Client: This site on the MIP18 family-like domain-containing protein mixes acidic and basic side chains with exposed hydrophobic ones. How can an antibody Fv suit all three?

The target sequence: MNNENFSLEDRIISILKSIYDPEIPVDIYELGLIYDIKISGKKVKITMTLTTPNCPVVESLPLEVKEKVESIQEIKEVNVVLTFDPPWSREFMSEEARLELGFL

The starting binder: VH: QVELVQSGAEVKKPGESLKISCKGSGYIFDESLIGWVRQAPGKGLEWMGEIDPGDGYTEYSPSFQGQVTISADKSISTAYLQWSSLKASDTAMYYCARTTIPSRSMDYWGQGTLVTVSS VL: DIALTQPASVSGSPGQSITISCTGTSSDIDRGIRLSWYQQHPGKAPKLMIYEVKKRPSGVSNRFSGSKSGNTASLTISGLQAEDEADYYCSSAAIEGAFVVFGGGTKLTVL

Modelled complex:
Amino acid sequence: MNNENFSLEDRIISILKSIYDPEIPVDIYELGLIYDIKISGKKVKITMTLTTPNCPVVESLPLEVKEKVESIQEIKEVNVVLTFDPPWSREFMSEEARLELGFL
Amino acid sequence: QVELVQSGAEVKKPGESLKISCKGSGYIFDESLIGWVRQAPGKGLEWMGEIDPGDGYTEYSPSFQGQVTISADKSISTAYLQWSSLKASDTAMYYCARTTIPSRSMDYWGQGTLVTVSS
Amino acid sequence: DIALTQPASVSGSPGQSITISCTGTSSDIDRGIRLSWYQQHPGKAPKLMIYEVKKRPSGVSNRFSGSKSGNTASLTISGLQAEDEADYYCSSAAIEGAFVVFGGGTKLTVL
Repeated sequence: MNNENFSLEDRIISILKSIYDPEIPVDIYELGLIYDIKISGKKVKITMTLTTPNCPVVESLPLEVKEKVESIQEIKEVNVVLTFDPPWSREFMSEEARLELGFL
Repeated sequence: QVELVQSGAEVKKPGESLKISCKGSGYIFDESLIGWVRQAPGKGLEWMGEIDPGDGYTEYSPSFQGQVTISADKSISTAYLQWSSLKASDTAMYYCARTTIPSRSMDYWGQGTLVTVSS
Repeated sequence: DIALTQPASVSGSPGQSITISCTGTSSDIDRGIRLSWYQQHPGKAPKLMIYEVKKRPSGVSNRFSGSKSGNTASLTISGLQAEDEADYYCSSAAIEGAFVVFGGGTKLTVL
């Protein structure tokens, strides 16, 4: 227990797995909405997308990501960049997510 | 037209420093990543690492962490690969490639820079 | 560490179809929308032939196709031609850690 040192990236991913798309019952990490995670000292940049550009959570989901990742004590600032290039597709989902949605 | 042009071939001795370059054109340089790939003579491709020229964030393969420095100067659309002290085992062809996320596919490649390190 | 295994060589005659395999652990390939194939002729830079398992960049012949089943990805070249003689590499990448791994390469000989 005391000698377990999860990387900062692992802890960020754990938080992302706790955040769900409101329309699809799969967390945003397994859904493939996270395109990139970069860490520079105490700052984090997360590049993400949504399942569609007209998603009703276009403003709130990136903010939730920012706020929850910033709750990690070592992090001073999180910059969340929303992009639709490339657009998300179902192929970006993990196999677990595809299985859960009945997409086998 | 997307193009990556690398600096010319180098012949060096062990212990010398070296900085090779990769200049991009035909696209917005700081909107894509630049990766570096090594190919030793007669061997396969080895990913060394990458840089985001927009903010300077770098990632290195564990095999190359601490062995090289990757940098960029986005004002002249140029990425760099640098050694502080070359070894004979650094003799290889070095490619830069434009890298896209999330796939990390390398859609455009430089022509390569042959680095020869011998005494 | 991600490891991608390819056969060292394959061969075929002009006009035939051939398939080059790329096998990883089940987690590597099963998550692998980040799977690509590259062609390299002697003395030349690699060229992207397939990305995202099965997509072809503009300008790549439809004789080249990609697929995946379980932990094995495949590059298929139909209507084999002399200029297809080259080395072929698969690659895979993870989101976390942002690293790319190449397979060991496959030498395709025509005839």

Consultant: We can compare variants, bearing in mind that every structure and binding outcome here is computed, not measured. H: and L: mark the binder's heavy and light chains, target residues have no prefix, and numbering is sequential along each chain.

Client: Imagine the first step changes the start only by H:Y57D+L:E96I. How does affinity compare?

Consultant: Predicted affinity is comparable, so the start remains the running best. L:I96 adds I12, I37 and I39 to the glutamate's contacts with E9 and I13. However, H:D57 gives up I39 and S40, and H:E50 loses its salt bridge to K38. Gains and losses may cancel.

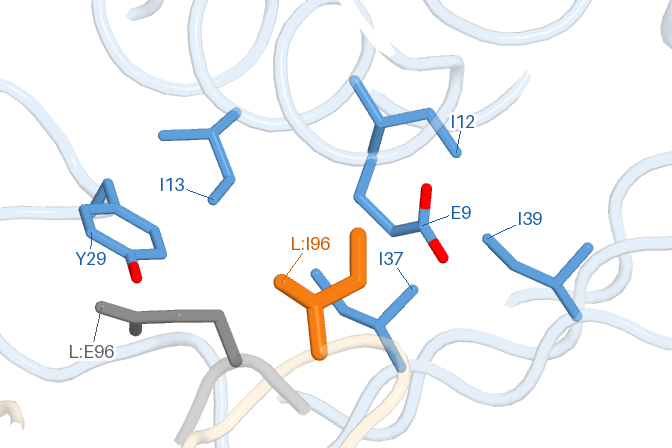
L:E96I, old side chain gray and new orange, with the target's E9, I12, I13, I37 and I39 in blue. Dashes in these pictures mark polar contacts in a single prediction; the text follows the consensus of the predictions, so the two can differ.

Client: Would it bind better or worse after H:Y57D+L:K54S?

Consultant: Far worse, the prediction says, with no reliable placement on the target. L:K54 only grazes E91, whereas H:Y57 lies against K38, I39 and S40, so I suspect the missing ring.

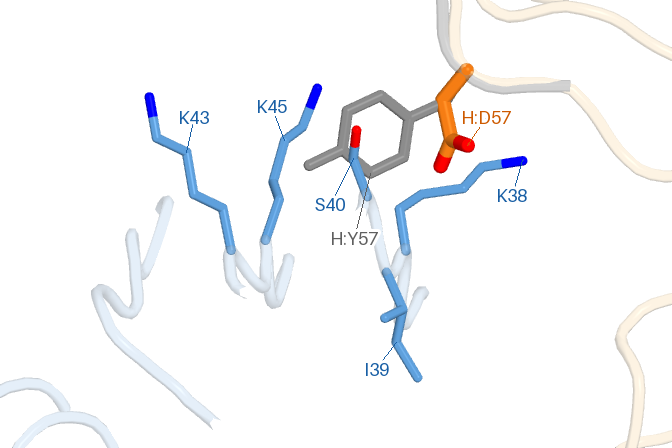
H:Y57D overlaid on the earlier pose, beside K38, I39 and S40.

Client: Is binding diminished with H:R104G+L:I33L?

Consultant: Yes, predicted binding drops sharply, and no credible complex emerges. Glycine cannot supply H:R104's salt bridge to D36, while leucine reshapes a side chain resting on F92. Either could matter.

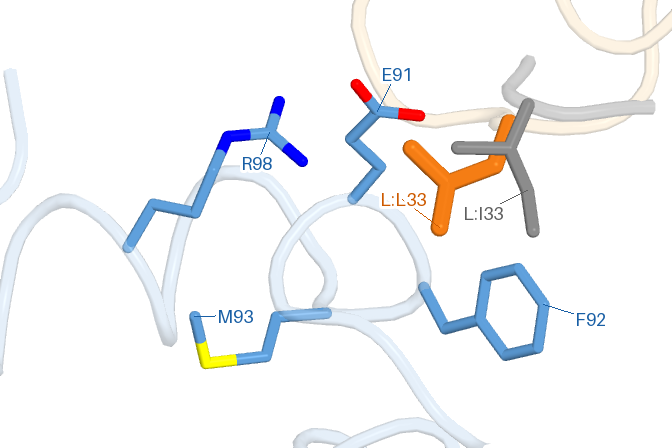
L:I33L overlaid on the earlier pose, near E91 and F92.

Client: How does affinity compare after H:I101Y+L:D30R?

Consultant: It is predicted to be much lower, with the pose uncertain. Replacing L:D30 should relieve repulsion from E95, so the trouble may be fitting a bulky tyrosine where H:I101 meets T47.

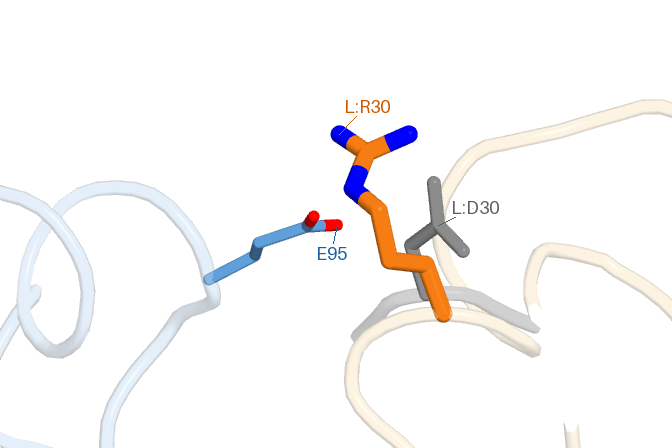
L:D30R overlaid on the earlier pose, near E95.

Client: Better or worse with H:I101L+L:E96V?

Consultant: Better in the model, making this the running best. H:L101 sits against D36 instead of T47. L:V96 keeps E9 and I13 and adds I37, plausibly suiting these isoleucines while removing an acid beside E9. L:D30 also no longer lies close to E95.

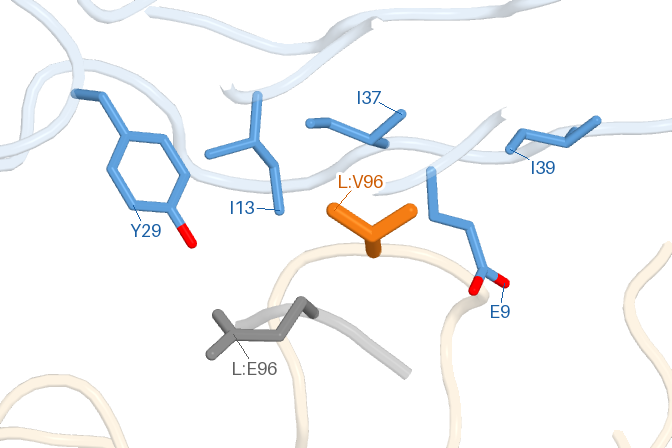
L:E96V with E9, I13 and I37.

Client: Does H:Y57D+L:I33N diminish binding?

Consultant: Yes, computed binding is weaker. H:Y57 now rests on K38 and K45, which aspartate hardly reaches, and polar L:N33 loses the isoleucine's hold on F92. L:E52 picks up F92, apparently without compensating.

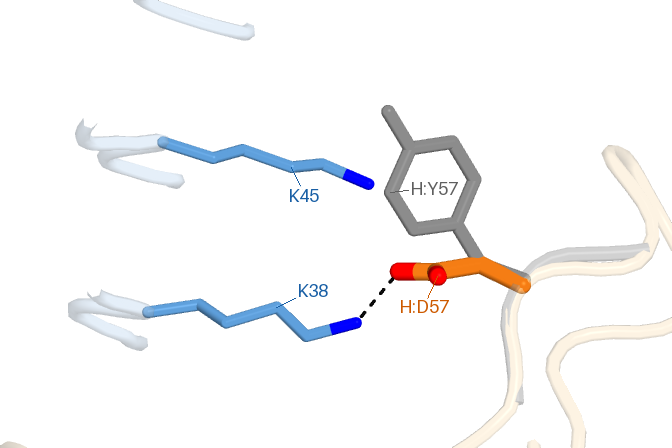
H:Y57D near K38 and K45, with the old binder overlaid on the new pose.

Client: Imagine H:L33E+H:L101Y+L:R31I+L:V96Y. What happens to affinity?

Consultant: Expected affinity falls steeply, with no dependable pose. L:R31's salt bridge to E30 is removed, and tyrosines may crowd H:L101's place against D36 and L:V96's against I13 and I37. H:L33 only brushes K38, but four simultaneous edits leave the cause open.

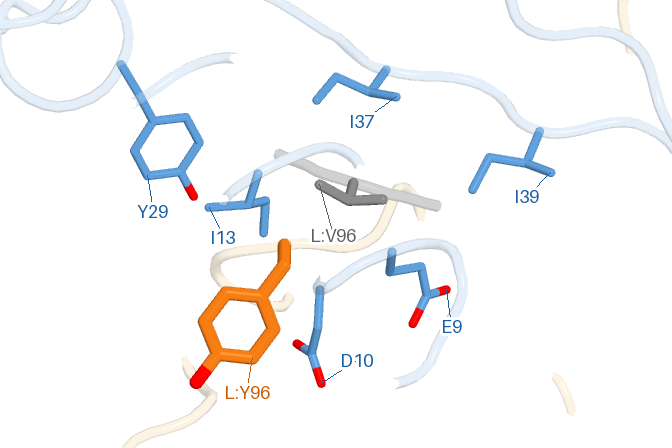
L:V96Y overlaid on the earlier pose, among E9, I13, Y29 and I37.

Client: Would L:R34F+L:G97F bind better or worse?

Consultant: Better, by prediction, and both edits join the running best. L:G97 offers only a backbone hydrogen bond to I37, whereas phenylalanine covers E9, I13, I37 and I39. L:V96 gains Y29 and I34 as L:I95 releases D36 and I37. L:F34 merely skims F92, giving up the arginine's hydrogen bonds to the I34 and Y35 backbone, so the added hydrophobic burial probably outweighs those losses.

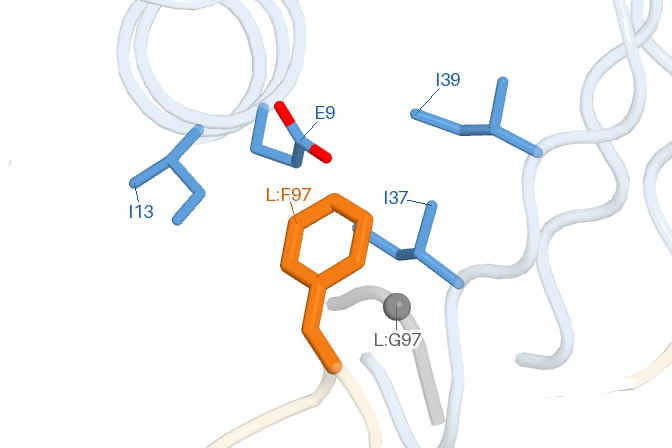
L:G97F with E9, I13, I37 and I39.

Client: Is binding diminished in H:D52Q+H:R104D?

Consultant: Yes, severely in the model, which finds no convincing pose. H:D52 pairs with K45 and H:R104 with D36. Neutralizing one and reversing the other probably costs both salt bridges and sets acid against acid.

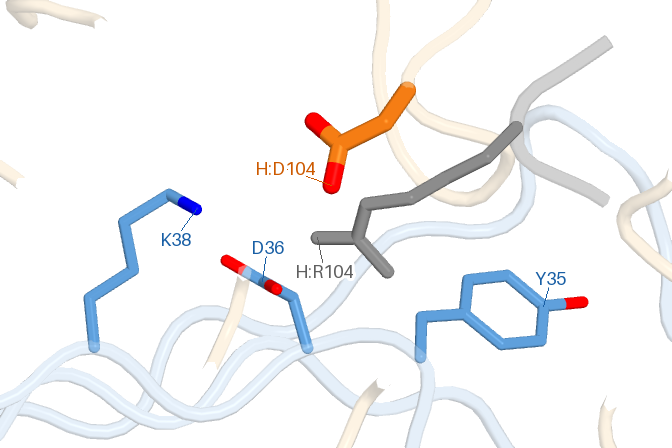
H:R104D with Y35, D36 and K38.

Client: How does affinity compare for H:D52T+H:R104K+L:E52D+L:K55R?

Consultant: Much lower, as computed, and the placement is unresolved. Three edits preserve charge but alter shape or reach near D36 and E91. Threonine removes the charge facing K45, a plausible cause, though lysine may also substitute poorly for arginine.

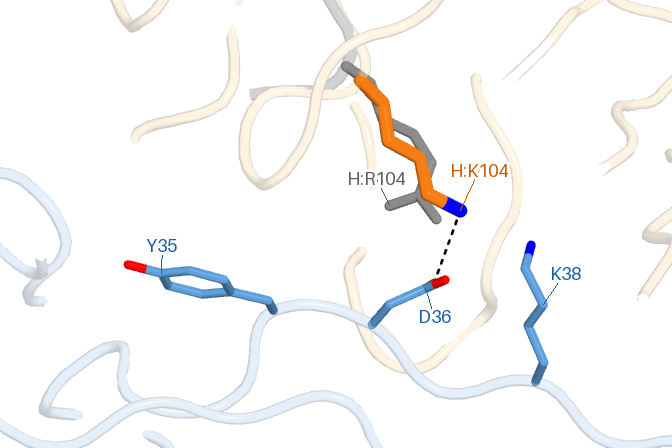
H:R104K with Y35, D36 and K38.

Client: Better or worse after L:V96I+L:F97N?

Consultant: Worse, the model suggests. L:N97 hydrogen-bonds to E9 and the I37 backbone but gives up the ring's packing on three isoleucines. L:I96 trades Y29 and I34 for E9 and I13. Polar bonds seem a poor exchange for that hydrophobic cover.

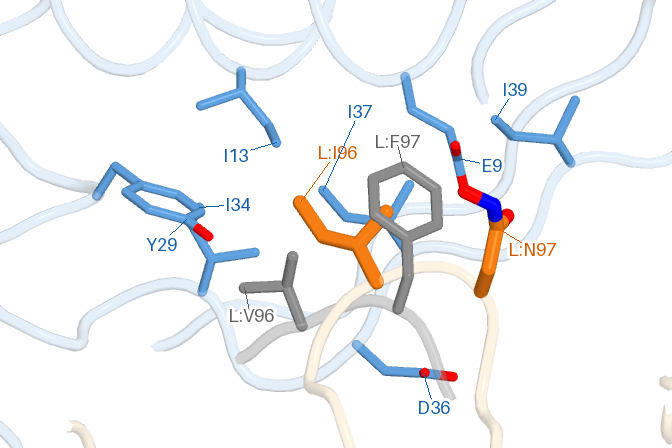
L:V96I+L:F97N with E9, I13, Y29, I34, I37 and I39.

Client: Does H:D52I+H:E59Q diminish binding?

Consultant: Yes, the predicted loss is large, leaving no trustworthy pose. H:E59 scarcely meets K38, so suspicion again falls on removing H:D52's salt bridge to K45.

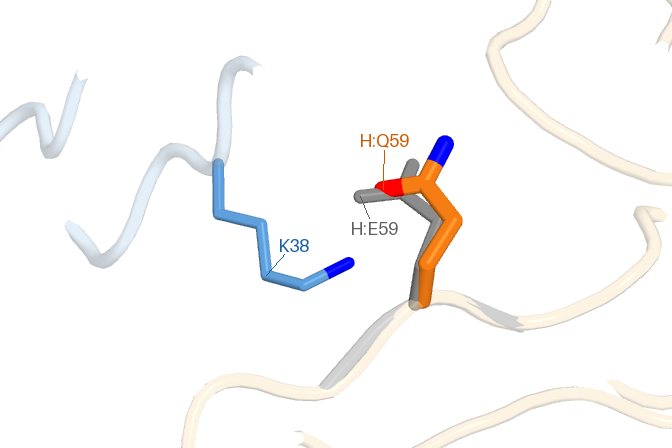
H:E59Q overlaid on the earlier pose, beside K38.

Client: Suppose the step is H:L101N+L:F97Y. How does affinity compare?

Consultant: Modelled affinity is lower. H:N101 retains little contact with D36, and L:Y97 stops packing on I13 and I37. The binder shifts, losing the salt bridges from H:E50 to K38 and H:D52 to K45. Added polarity at either position could be responsible.

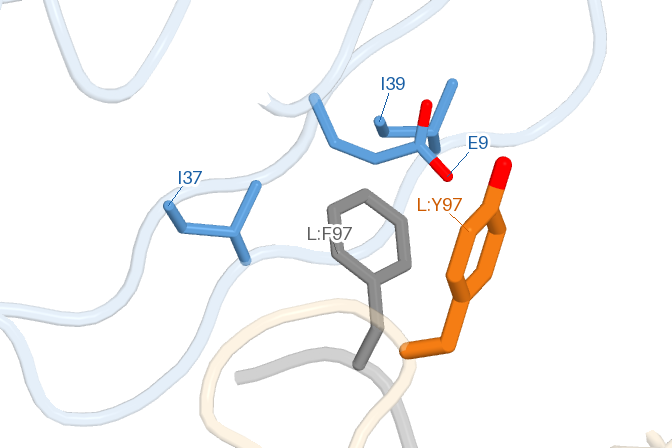
L:F97Y near E9, I37 and I39, with the old binder overlaid on the new pose.

Client: Would it bind better or worse after L:D30N+L:F34I+L:E52R+L:F99R?

Consultant: Better, as predicted, so all four enter the running best. L:R52 turns a like-charge encounter with E91 into a salt bridge and leans on F92. L:R99 pairs with E9, where phenylalanine has no lasting contact. L:N30 removes an acid near E95, while L:I34 makes no consistent contact. Matching the target's acids likely helps, though no edit is isolated.

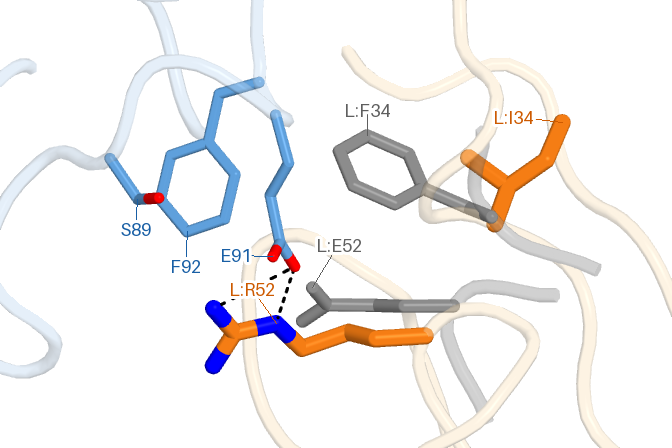
L:E52R+L:F34I with S89, E91 and F92.

Client: Is binding diminished with H:P102I+L:R52H?

Consultant: Yes, greatly, according to the prediction. H:I102 keeps proline's contacts with Y35, P86 and F92. Histidine, shorter and mostly neutral, keeps F92 but loses the E91 salt bridge, and L:I33 slips off F92. The lost charge may matter, as may proline's rigidity.

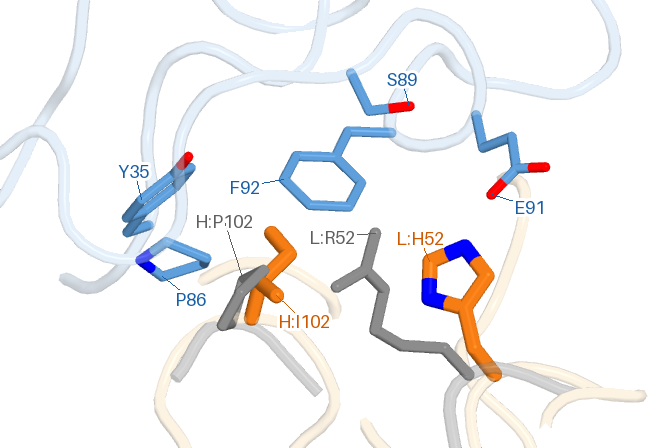
H:P102I+L:R52H with Y35, P86, E91 and F92.

Client: Imagine L:N30D+L:F97G. Where does affinity stand?

Consultant: Far below the running best, in the model. Glycine leaves I13 and I39 and only grazes I37, while L:V96 loses Y29, I34 and its backbone bond to I37. L:30 is peripheral either way, suggesting that the ring both packs and positions its loop.

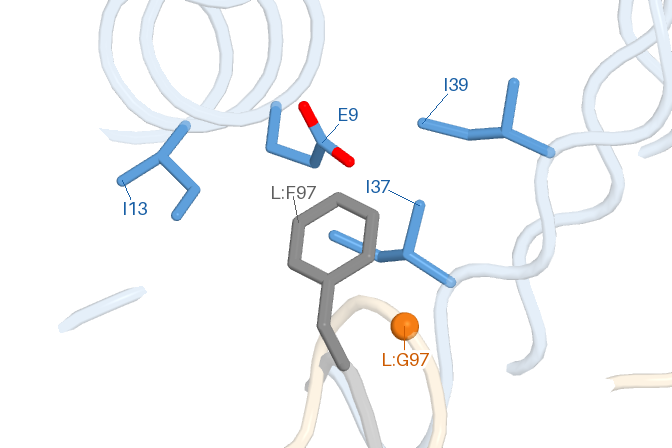
L:F97G with E9, I13, I37 and I39.

Client: Better or worse with H:Y57S+L:N30D?

Consultant: Predicted binding is far worse. Serine hydrogen-bonds to K45 but loses tyrosine's broad contact across K38, I39, S40 and K45. L:D30 hardly reaches E95, although its charge could contribute.

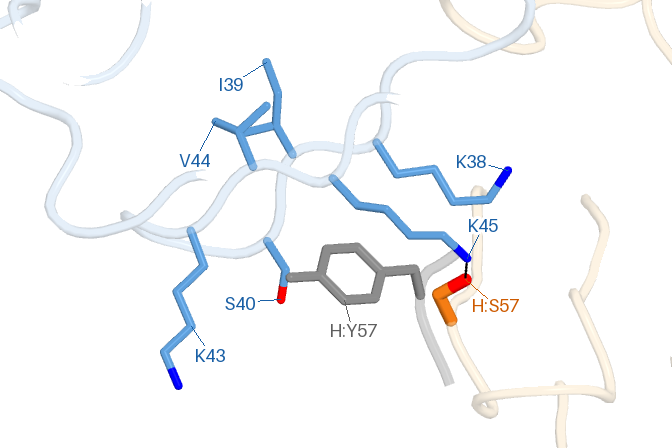
H:Y57S with K38, I39, S40 and K45.

Client: Which design is best overall?

Consultant: The one carrying H:I101L+L:D30N+L:R34I+L:E52R+L:E96V+L:G97F+L:F99R. It is predicted to bind far better than the start, with moderate confidence in its interface.

Its sequence: VH: QVELVQSGAEVKKPGESLKISCKGSGYIFDESLIGWVRQAPGKGLEWMGEIDPGDGYTEYSPSFQGQVTISADKSISTAYLQWSSLKASDTAMYYCARTTLPSRSMDYWGQGTLVTVSS VL: DIALTQPASVSGSPGQSITISCTGTSSDINRGIILSWYQQHPGKAPKLMIYRVKKRPSGVSNRFSGSKSGNTASLTISGLQAEDEADYYCSSAAIVFARVVFGGGTKLTVL

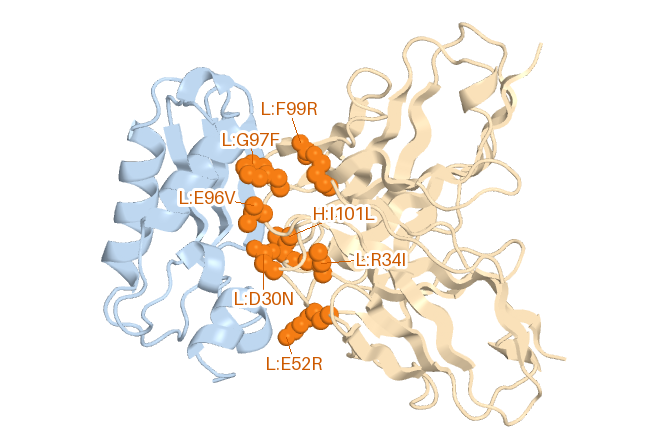
The final complex, target pale blue and binder pale orange, with side chains that differ from the start as orange spheres.

Client: What does this target want from a binder?

Consultant: The predictions favor hydrophobic packing flanked by matched charges. That means compact L:V96 against Y29, I34 and I37, and aromatic L:F97 over I13, I37 and I39. H:Y57 supplies a broad ring along K38 to S40, H:L101 an aliphatic contact with D36, and H:P102 and L:I33 nonpolar cover for F92. Acids at H:50, H:52 and H:55 meet K38 and K45, while arginines at H:104, L:52 and L:99 meet D36, E91 and E9.

They disfavor removing those charge pairs, shrinking the rings at H:57 or L:97, adding polarity at L:33 or L:97, and placing tyrosine or asparagine at H:101. Because every step combines edits, each single-position preference remains an inference.